# A nanobody against the antibiotic biosynthesis monooxygenase of Paludibaculum

The starting design was a 118-residue nanobody that lay across a helical stretch of the monooxygenase and the loop after it, using all three CDRs and part of its framework.

Target: MIAQPGKEEMVRQELLSLIEPTRAEAGNVDYFLHESIESPGHFLFYENWVSEEALAEHAQTPYLQRLGSLVPVMLTGAPRLFKLRRLA

Starting design: QVQLQESGGGLVQAGGSLRLSCAASAAISSFRFIGWYRQAPGKERAAAAAAYKDGSTYAADSVKGRFTISRDNAKNTVYLQMNSLKPEDTAVYYCAAGDRKSLLGVYWGQGTQVTVSS

Here is the predicted structure of the unmutated complex.
């Protein structure tokens, strides 16, 4: 996720607001927000979920739906999702 | 599964106008947003304008006052009226729709080239 120029703090606060409600979801295992040291305003979530169904339920929460409507306003491009398998 | 089909791009002289159309295969009211992103050579794709279910709209500062987004729900079509075009508006324009069912997913059209010559 990349904030539009001048909106970095707004984006940071919007993403931080997801932490507590997300970690309270029964299906959430890990939920960590990172900001790039070299490129302030570039953000990344590292997440683990018990199932794809749990992730789908997360996507339907009011706070994720709200974040989704803010994508054109506060981000450059669109968020990218990578599904990963842990190797180590 | 959702298809977005753009039309209306082309070559136009600076100061001219174009209207882009995007036909959606699903009701446009079912999206978080529907609108237009653009990608100039060497740059990241960024939103130019978007329309929301409640009738509100967004336009990037670089196009405010020149671009107007509108929609026809009966035709499942969104339009971008582009006036007072500048060479800086040269880009591939993508119809984009925010998917309500996936995690922040965006559906994309194939893109239509808009070229503004001096």
């Amino acid at each position: 996720m990349i904030a539009q120029p001048g909106k970095e703090e707004m984006v940071r606060q919007e993403l931080l607001s997801l932490i507590e409600p997300t970690r309270a979801e029964a299906g959430n295992v890990d939920y960590f927000l990172h900001e790039s040291i070299e490129s302030p305003g570039h953000f990344l979530f590292y997440e683990n979920w018990v199932s794809e169904e749990a992730l789908a339920e997360h996507a339907q929460t009011p706070y994720l739906q709200r974040l989704g409507s803010l994508v054109p306003v506060m981000l450059t491009g669109a968020p990218r999702l990578f599904k990963l398998r842990r190797l180590a | 599964q959702v298809q977005l089909q753009e039309s209306g791009g082309g070559l136009v002289q600076a100061g001219g106008s174009l209207r882009l159309s995007c036909a959606a295969s699903a009701a446009i009211s079912s999206f978080r947003f529907i609108g237009w992103y653009r990608q100039a050579p060497g740059k990241e794709r960024a939103a130019a304008a978007a329309a929301y279910k409640d009738g509100s709209t967004y336009a990037a500062d670089s196009v405010k006052g020149r671009f107007t987004i509108s929609r026809d729900n009966a035709k499942n079509t969104v339009y971008l009226q582009m006036n007072s075009l500048k060479p800086e508006d040269t880009a591939v324009y993508y119809c984009a729709a925010g998917d309500r069912k996936s995690l922040l997913g965006v559906y994309w059209g194939q893109g239509t080239q808009v070229t503004v010559s001096s």

Numbering is sequential along each chain and follows no antibody scheme. The binder's Phe33, Ala47, Ala50 and Tyr58 gathered around target Pro72, while its Arg32 and Tyr52 hydrogen-bonded to target Gln65 and Ser69, respectively. CDR3 covered target Ala59, Leu64, Leu67, Ala78, Pro79 and Leu81. Every structure here was predicted, and every binding outcome was computed from those models rather than measured. Each mutant was made from the best design so far, called the template.

1. Binder phenylalanine 33, which rested on target Pro72, was changed to histidine, and lysine 101, which grazed target Ala59 and Gln60, to leucine. The mutant was predicted to bind the target less strongly than the template. No reliable pose emerged. A more polar ring may suit proline poorly, but either change could have been responsible.

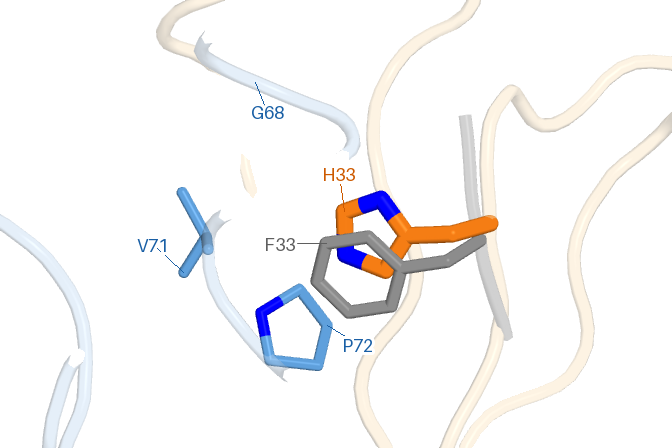
Phenylalanine 33 to histidine, overlaid on the template's pose near target Gly68, Val71 and Pro72, with the old side chain gray, the new orange and the target blue. Each close-up shows one of several predicted models, with close polar atoms joined by dashes; the text counts only contacts that most of the models share.

2. Binder phenylalanine 33 and leucine 103 were both changed to isoleucine. The former had touched target Pro72, the latter target Ala59, Leu64 and Leu81. The pair was computed to destabilize binding. The mutant's placement was uncertain; since both positions stayed hydrophobic, shape may have mattered.

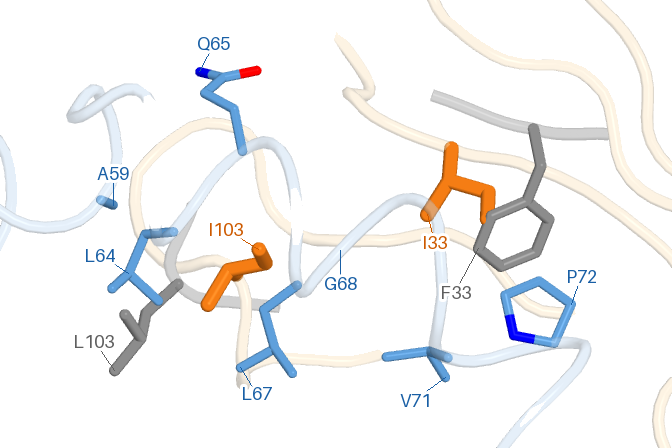
Leucine 103 and phenylalanine 33 to isoleucine, with target Ala59, Leu64 and Pro72.

3. Binder leucine 103, against target Ala59, Leu64 and Leu81, was changed to proline. Predicted binding increased, and the mutant became the template. Pro103 kept the first two contacts, binder Glu44 reached target Thr76, and binder Arg100 lost its backbone hydrogen bond to target Gln60. Proline restricts the backbone and may have steadied CDR3 in a useful shape.

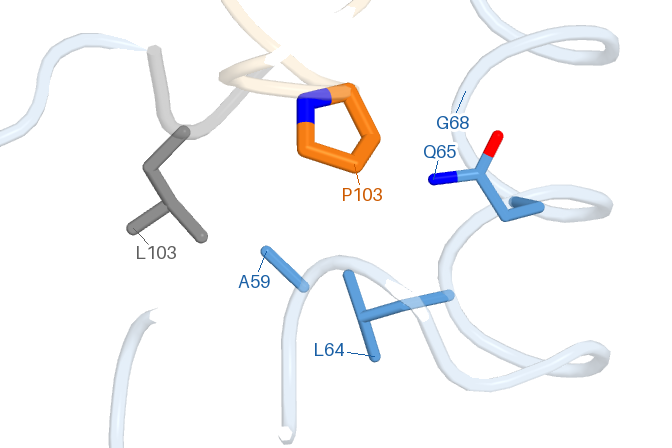
Leucine 103 to proline near target Ala59 and Leu64, with the old binder overlaid on the new pose.

4. Binder phenylalanine 33 was changed to valine, tyrosine 58 to tryptophan and leucine 104 to phenylalanine. On the target, the first had touched Pro72, the second Pro72 and Val73, and the third Met1, Leu67 and Pro79. The mutant was predicted to bind far less strongly than the template. Without a dependable pose, contacts could not explain the loss.

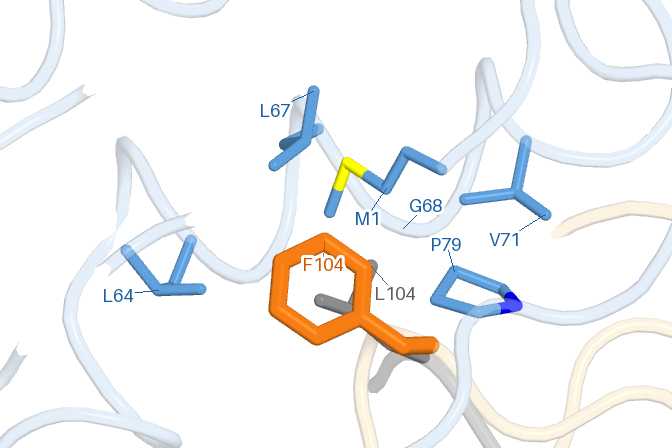
Leucine 104 to phenylalanine, with target Met1, Leu67 and Pro79.

5. Binder arginine 32 was changed to lysine. It had hydrogen-bonded to the side chain and backbone of target Gln65 and lain against target Gly68 and Ser69. The computed verdict was strongly destabilizing for binding, and the mutant could not be placed reliably. Lysine kept the charge, so arginine's flat, multiply hydrogen-bonding guanidinium group probably mattered.

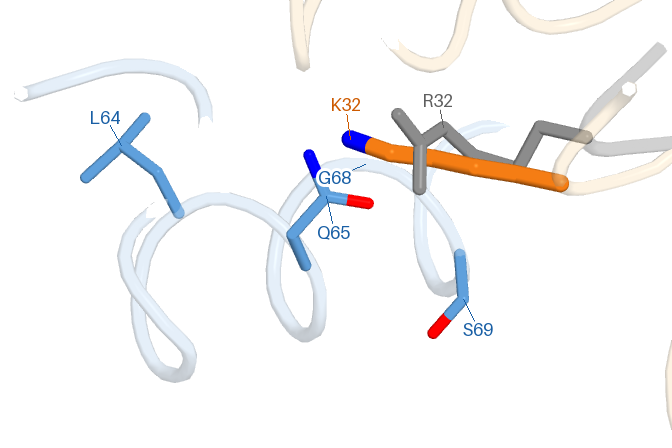
Arginine 32 to lysine, with target Gln65, Gly68 and Ser69.

6. Binder phenylalanine 33, on target Pro72, was changed to tryptophan; lysine 53, without a lasting contact, to isoleucine; and lysine 101, brushing target Ala59 and Gln60, to tyrosine. Predicted binding rose sharply, and all three were carried forward. Trp33 lay against target Val71 and Pro72 and hydrogen-bonded to the backbone of target Gly68, while the Tyr101 backbone bonded to target Gln60. Binder Tyr37 gained hydrogen bonds to the target backbone at Val71 and Leu75, though binder Arg45 lost its bond to target Gly77. The indole was a plausible contributor, but this mutant did not isolate it.

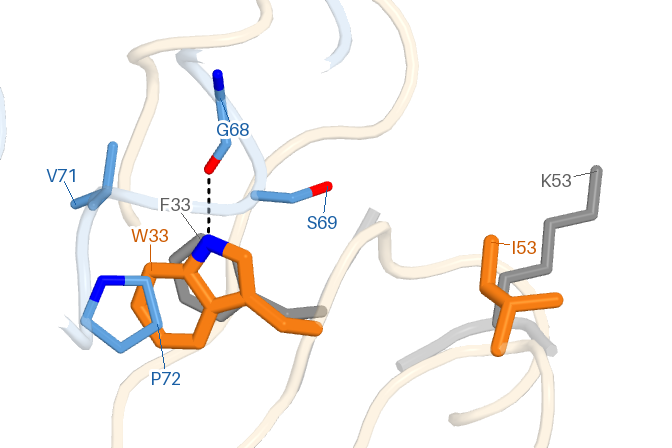
Phenylalanine 33 to tryptophan and lysine 53 to isoleucine, with target Gly68, Val71 and Pro72.

7. Binder leucine 104, touching target Leu67 and Pro79, was changed to phenylalanine, and valine 106, touching target Ala78, to glutamate. The mutant was predicted to bind more strongly than the template and replaced it. Phe104 met target Pro79 and Leu81, Glu106 added a hydrogen bond to the backbone of target Ala78, and the backbone of binder Tyr101 bonded to target Gln65. Either the broader ring or the new polar contacts could have helped.

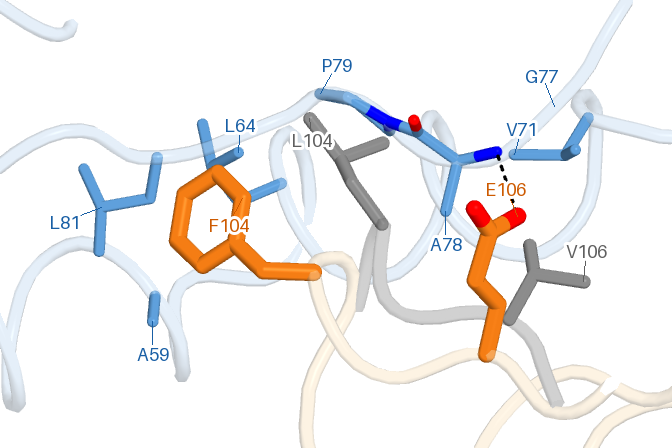
Leucine 104 to phenylalanine and valine 106 to glutamate, with target Ala78, Pro79 and Leu81.

8. Binder glycine 105, which only skimmed target Ala78, was changed to leucine. The change was computed to be roughly neutral for binding and was not kept. Leu105 found no steady partner, probably because it pointed away from the target.

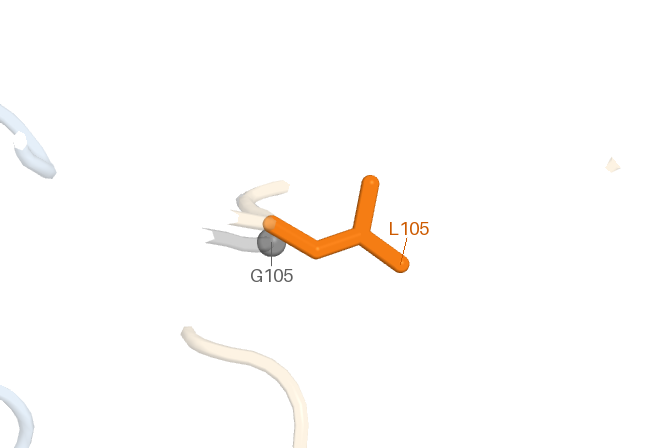
Glycine 105 to leucine, with no target residue near enough to draw.

9. Binder arginine 32 was changed to histidine, tryptophan 33 to serine and glycine 105 to proline. On the target, the arginine had engaged Gln65, Gly68 and Ser69, the tryptophan Gly68, Val71 and Pro72, and the glycine, faintly, Ala78. Predicted binding fell steeply. No trustworthy pose remained, perhaps because two hydrogen-bonding side chains went at once, although proline may also have distorted CDR3.

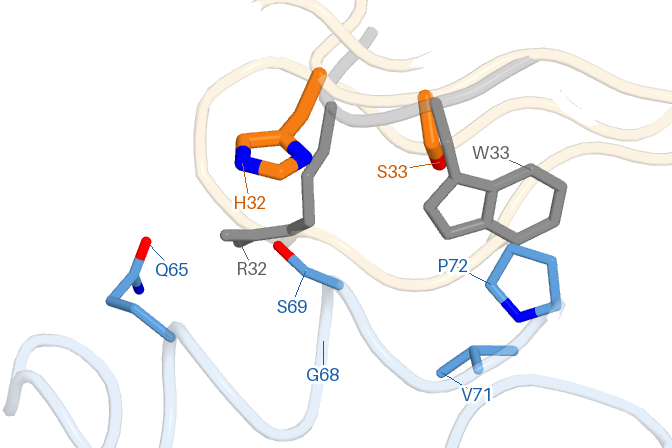
Arginine 32 to histidine and tryptophan 33 to serine, overlaid on the template's pose near target Gln65, Gly68 and Pro72.

10. Binder tryptophan 33, bonded to target Gly68 and covering target Val71 and Pro72, was changed back to phenylalanine. The mutant was predicted to bind far less strongly than the template. Phe33 touched only Pro72, and binder Tyr37 lost its bonds to the target backbone; extra packing by binder Phe104 did not compensate. This isolated tryptophan's value, which probably came from its ring NH and larger surface.

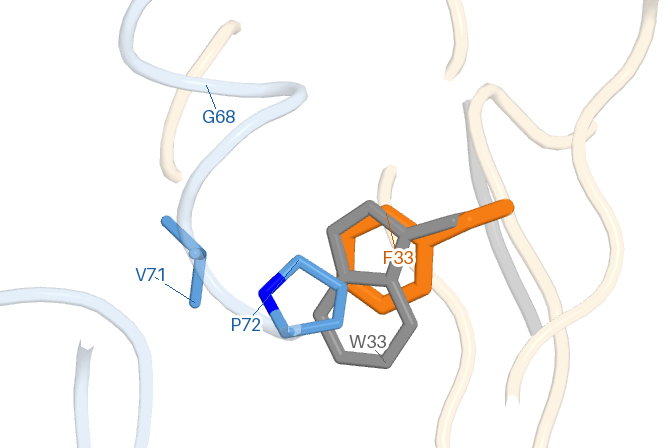
Tryptophan 33 to phenylalanine, with target Gly68, Val71 and Pro72.

11. Binder tyrosine 58, on target Pro72 and Val73, was changed to phenylalanine, and proline 103, on target Ala59 and Leu64, to valine. The modelled effect was to destabilize binding. Phe58 kept the same partners, while Val103 touched target Leu64 and Gly68. Binder Arg32 and Tyr101 each lost hydrogen bonding to target Gln65, possibly because a less rigid CDR3 shifted the fit.

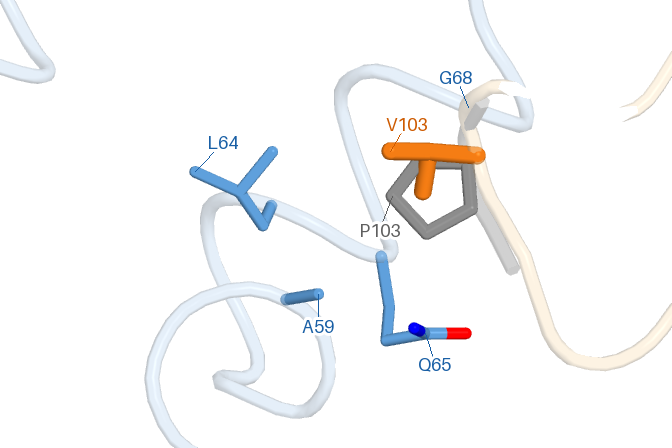
Proline 103 to valine, with target Ala59, Leu64, Gln65 and Gly68.

12. Binder arginine 32, bonded to target Gln65, was changed to tyrosine, and tyrosine 58, against target Pro72 and Val73, to asparagine. The prediction was a large decrease in binding. The pose was unresolved, but losing arginine's hydrogen bonds, the aromatic cover at position 58, or both could have been the cause.

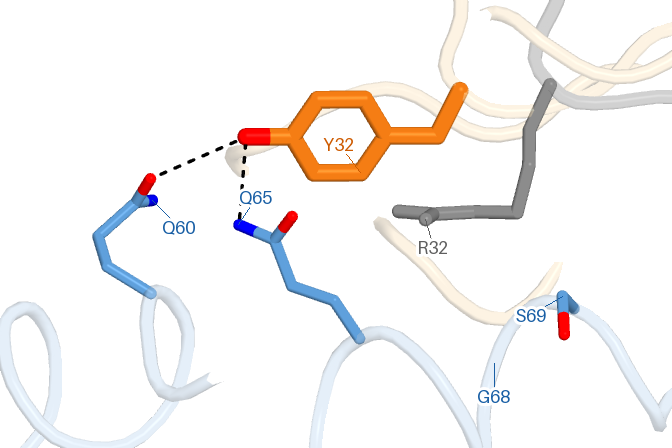
Arginine 32 to tyrosine, with target Gln65, Gly68 and Ser69.

13. Binder glycine 98, which had no stable contact, was changed to leucine, and glutamate 106, bonded to the backbone of target Ala78, to aspartate. The mutant was predicted to bind more strongly than the template and took its place. Leu98 settled on target Gly68, and Asp106 kept the Ala78 bond. Binder Arg32 exchanged its bond to the backbone of target Gln65 for one to target Ser69. Leucine may have filled the space over the target's glycine, or the shorter acid may have been easier to hold still.

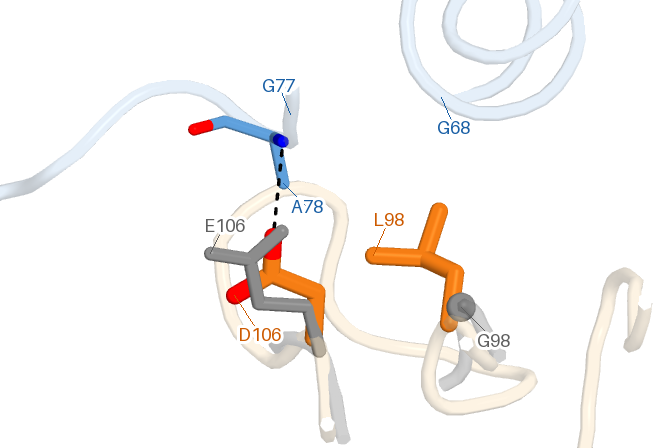
Glutamate 106 to aspartate and glycine 98 to leucine, with target Gly68, Gly77 and Ala78.

14. Binder tryptophan 33, still engaging target Gly68, Val71 and Pro72, was changed to valine. The change was computed to destabilize binding greatly. Val33 reached only Pro72, and binder Leu98 moved from target Gly68 to Val71 and Pro72. Aliphatic packing apparently could not replace the indole and its hydrogen bond.

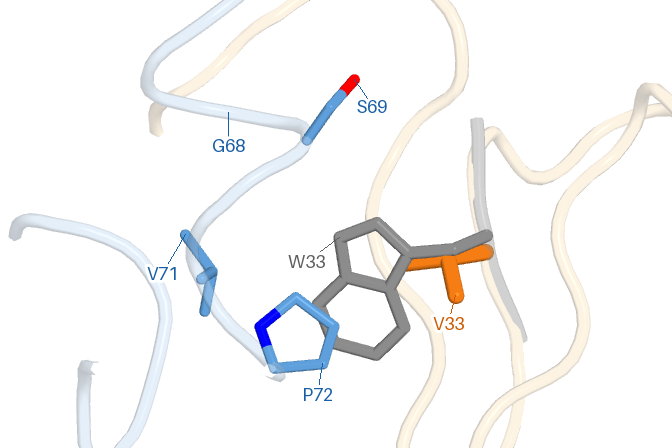
Tryptophan 33 to valine, with target Gly68, Val71 and Pro72.

15. Binder tyrosine 52, hydrogen-bonded to the backbone of target Ser69, was changed to phenylalanine, and proline 103, on target Ala59 and Leu64, to valine. Predicted binding decreased. Phe52 touched target Ser69 and Pro72 but lacked the hydroxyl for the bond, and Val103 retained only target Leu64. Either loss may have counted.

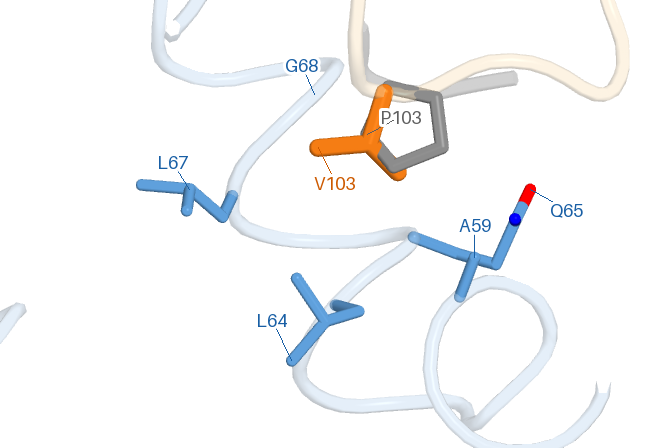
Proline 103 to valine, with target Ala59, Leu64 and Leu67.

16. Binder tryptophan 33, on target Gly68, Val71 and Pro72, was changed to aspartate, and tyrosine 101, whose backbone bonded to target Gln60 and Gln65, to histidine. The mutant was predicted to bind far less strongly than the template and gave no convincing pose. A small acid probably suited the nonpolar patch badly, though histidine's share was unknown.

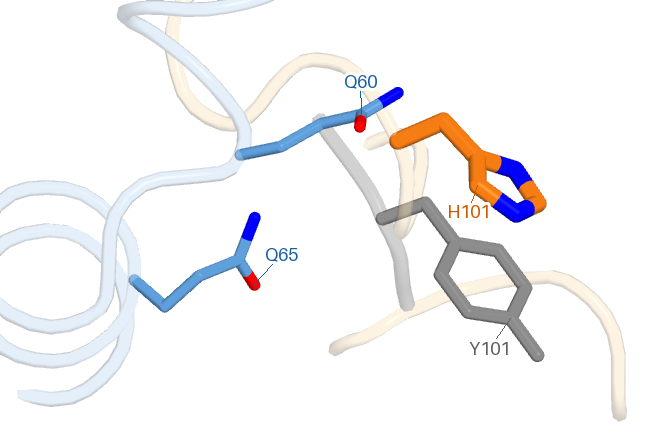
Tyrosine 101 to histidine, with target Gln60 and Gln65.

The best design was mutant 13, which had a confidently modelled interface and was predicted to bind far better than the starting design. It had acquired Trp33, Ile53, Leu98, Tyr101, Pro103, Phe104 and Asp106.

Final design: QVQLQESGGGLVQAGGSLRLSCAASAAISSFRWIGWYRQAPGKERAAAAAAYIDGSTYAADSVKGRFTISRDNAKNTVYLQMNSLKPEDTAVYYCAALDRYSPFGDYWGQGTQVTVSS

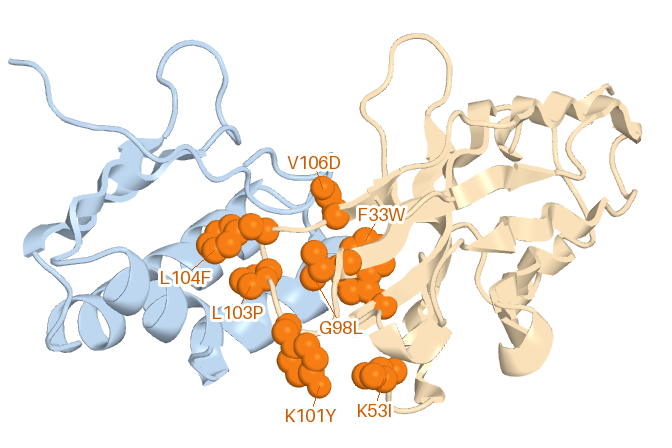
The final complex, with the target pale blue, the binder pale orange and side chains that differ from the start as orange spheres.

The predictions favored a binder that covered the target's nonpolar surface while hydrogen-bonding to its backbone. Single changes supported three binder residues: tryptophan at 33, spanning target Gly68, Val71 and Pro72; arginine at 32, bonding to target Gln65; and proline at 103, against target Ala59 and Leu64. Combined changes pointed less firmly to leucine at 98, an aromatic ring at 104, an acid at 106 beside target Ala78, and keeping the tyrosines at 52 and 58. Binder Tyr37 added bonds to the target backbone but was never varied, and leucine at 105 brought nothing. The clearest things to avoid were a smaller side chain at 33 and replacing the arginine at 32, even with another positive charge.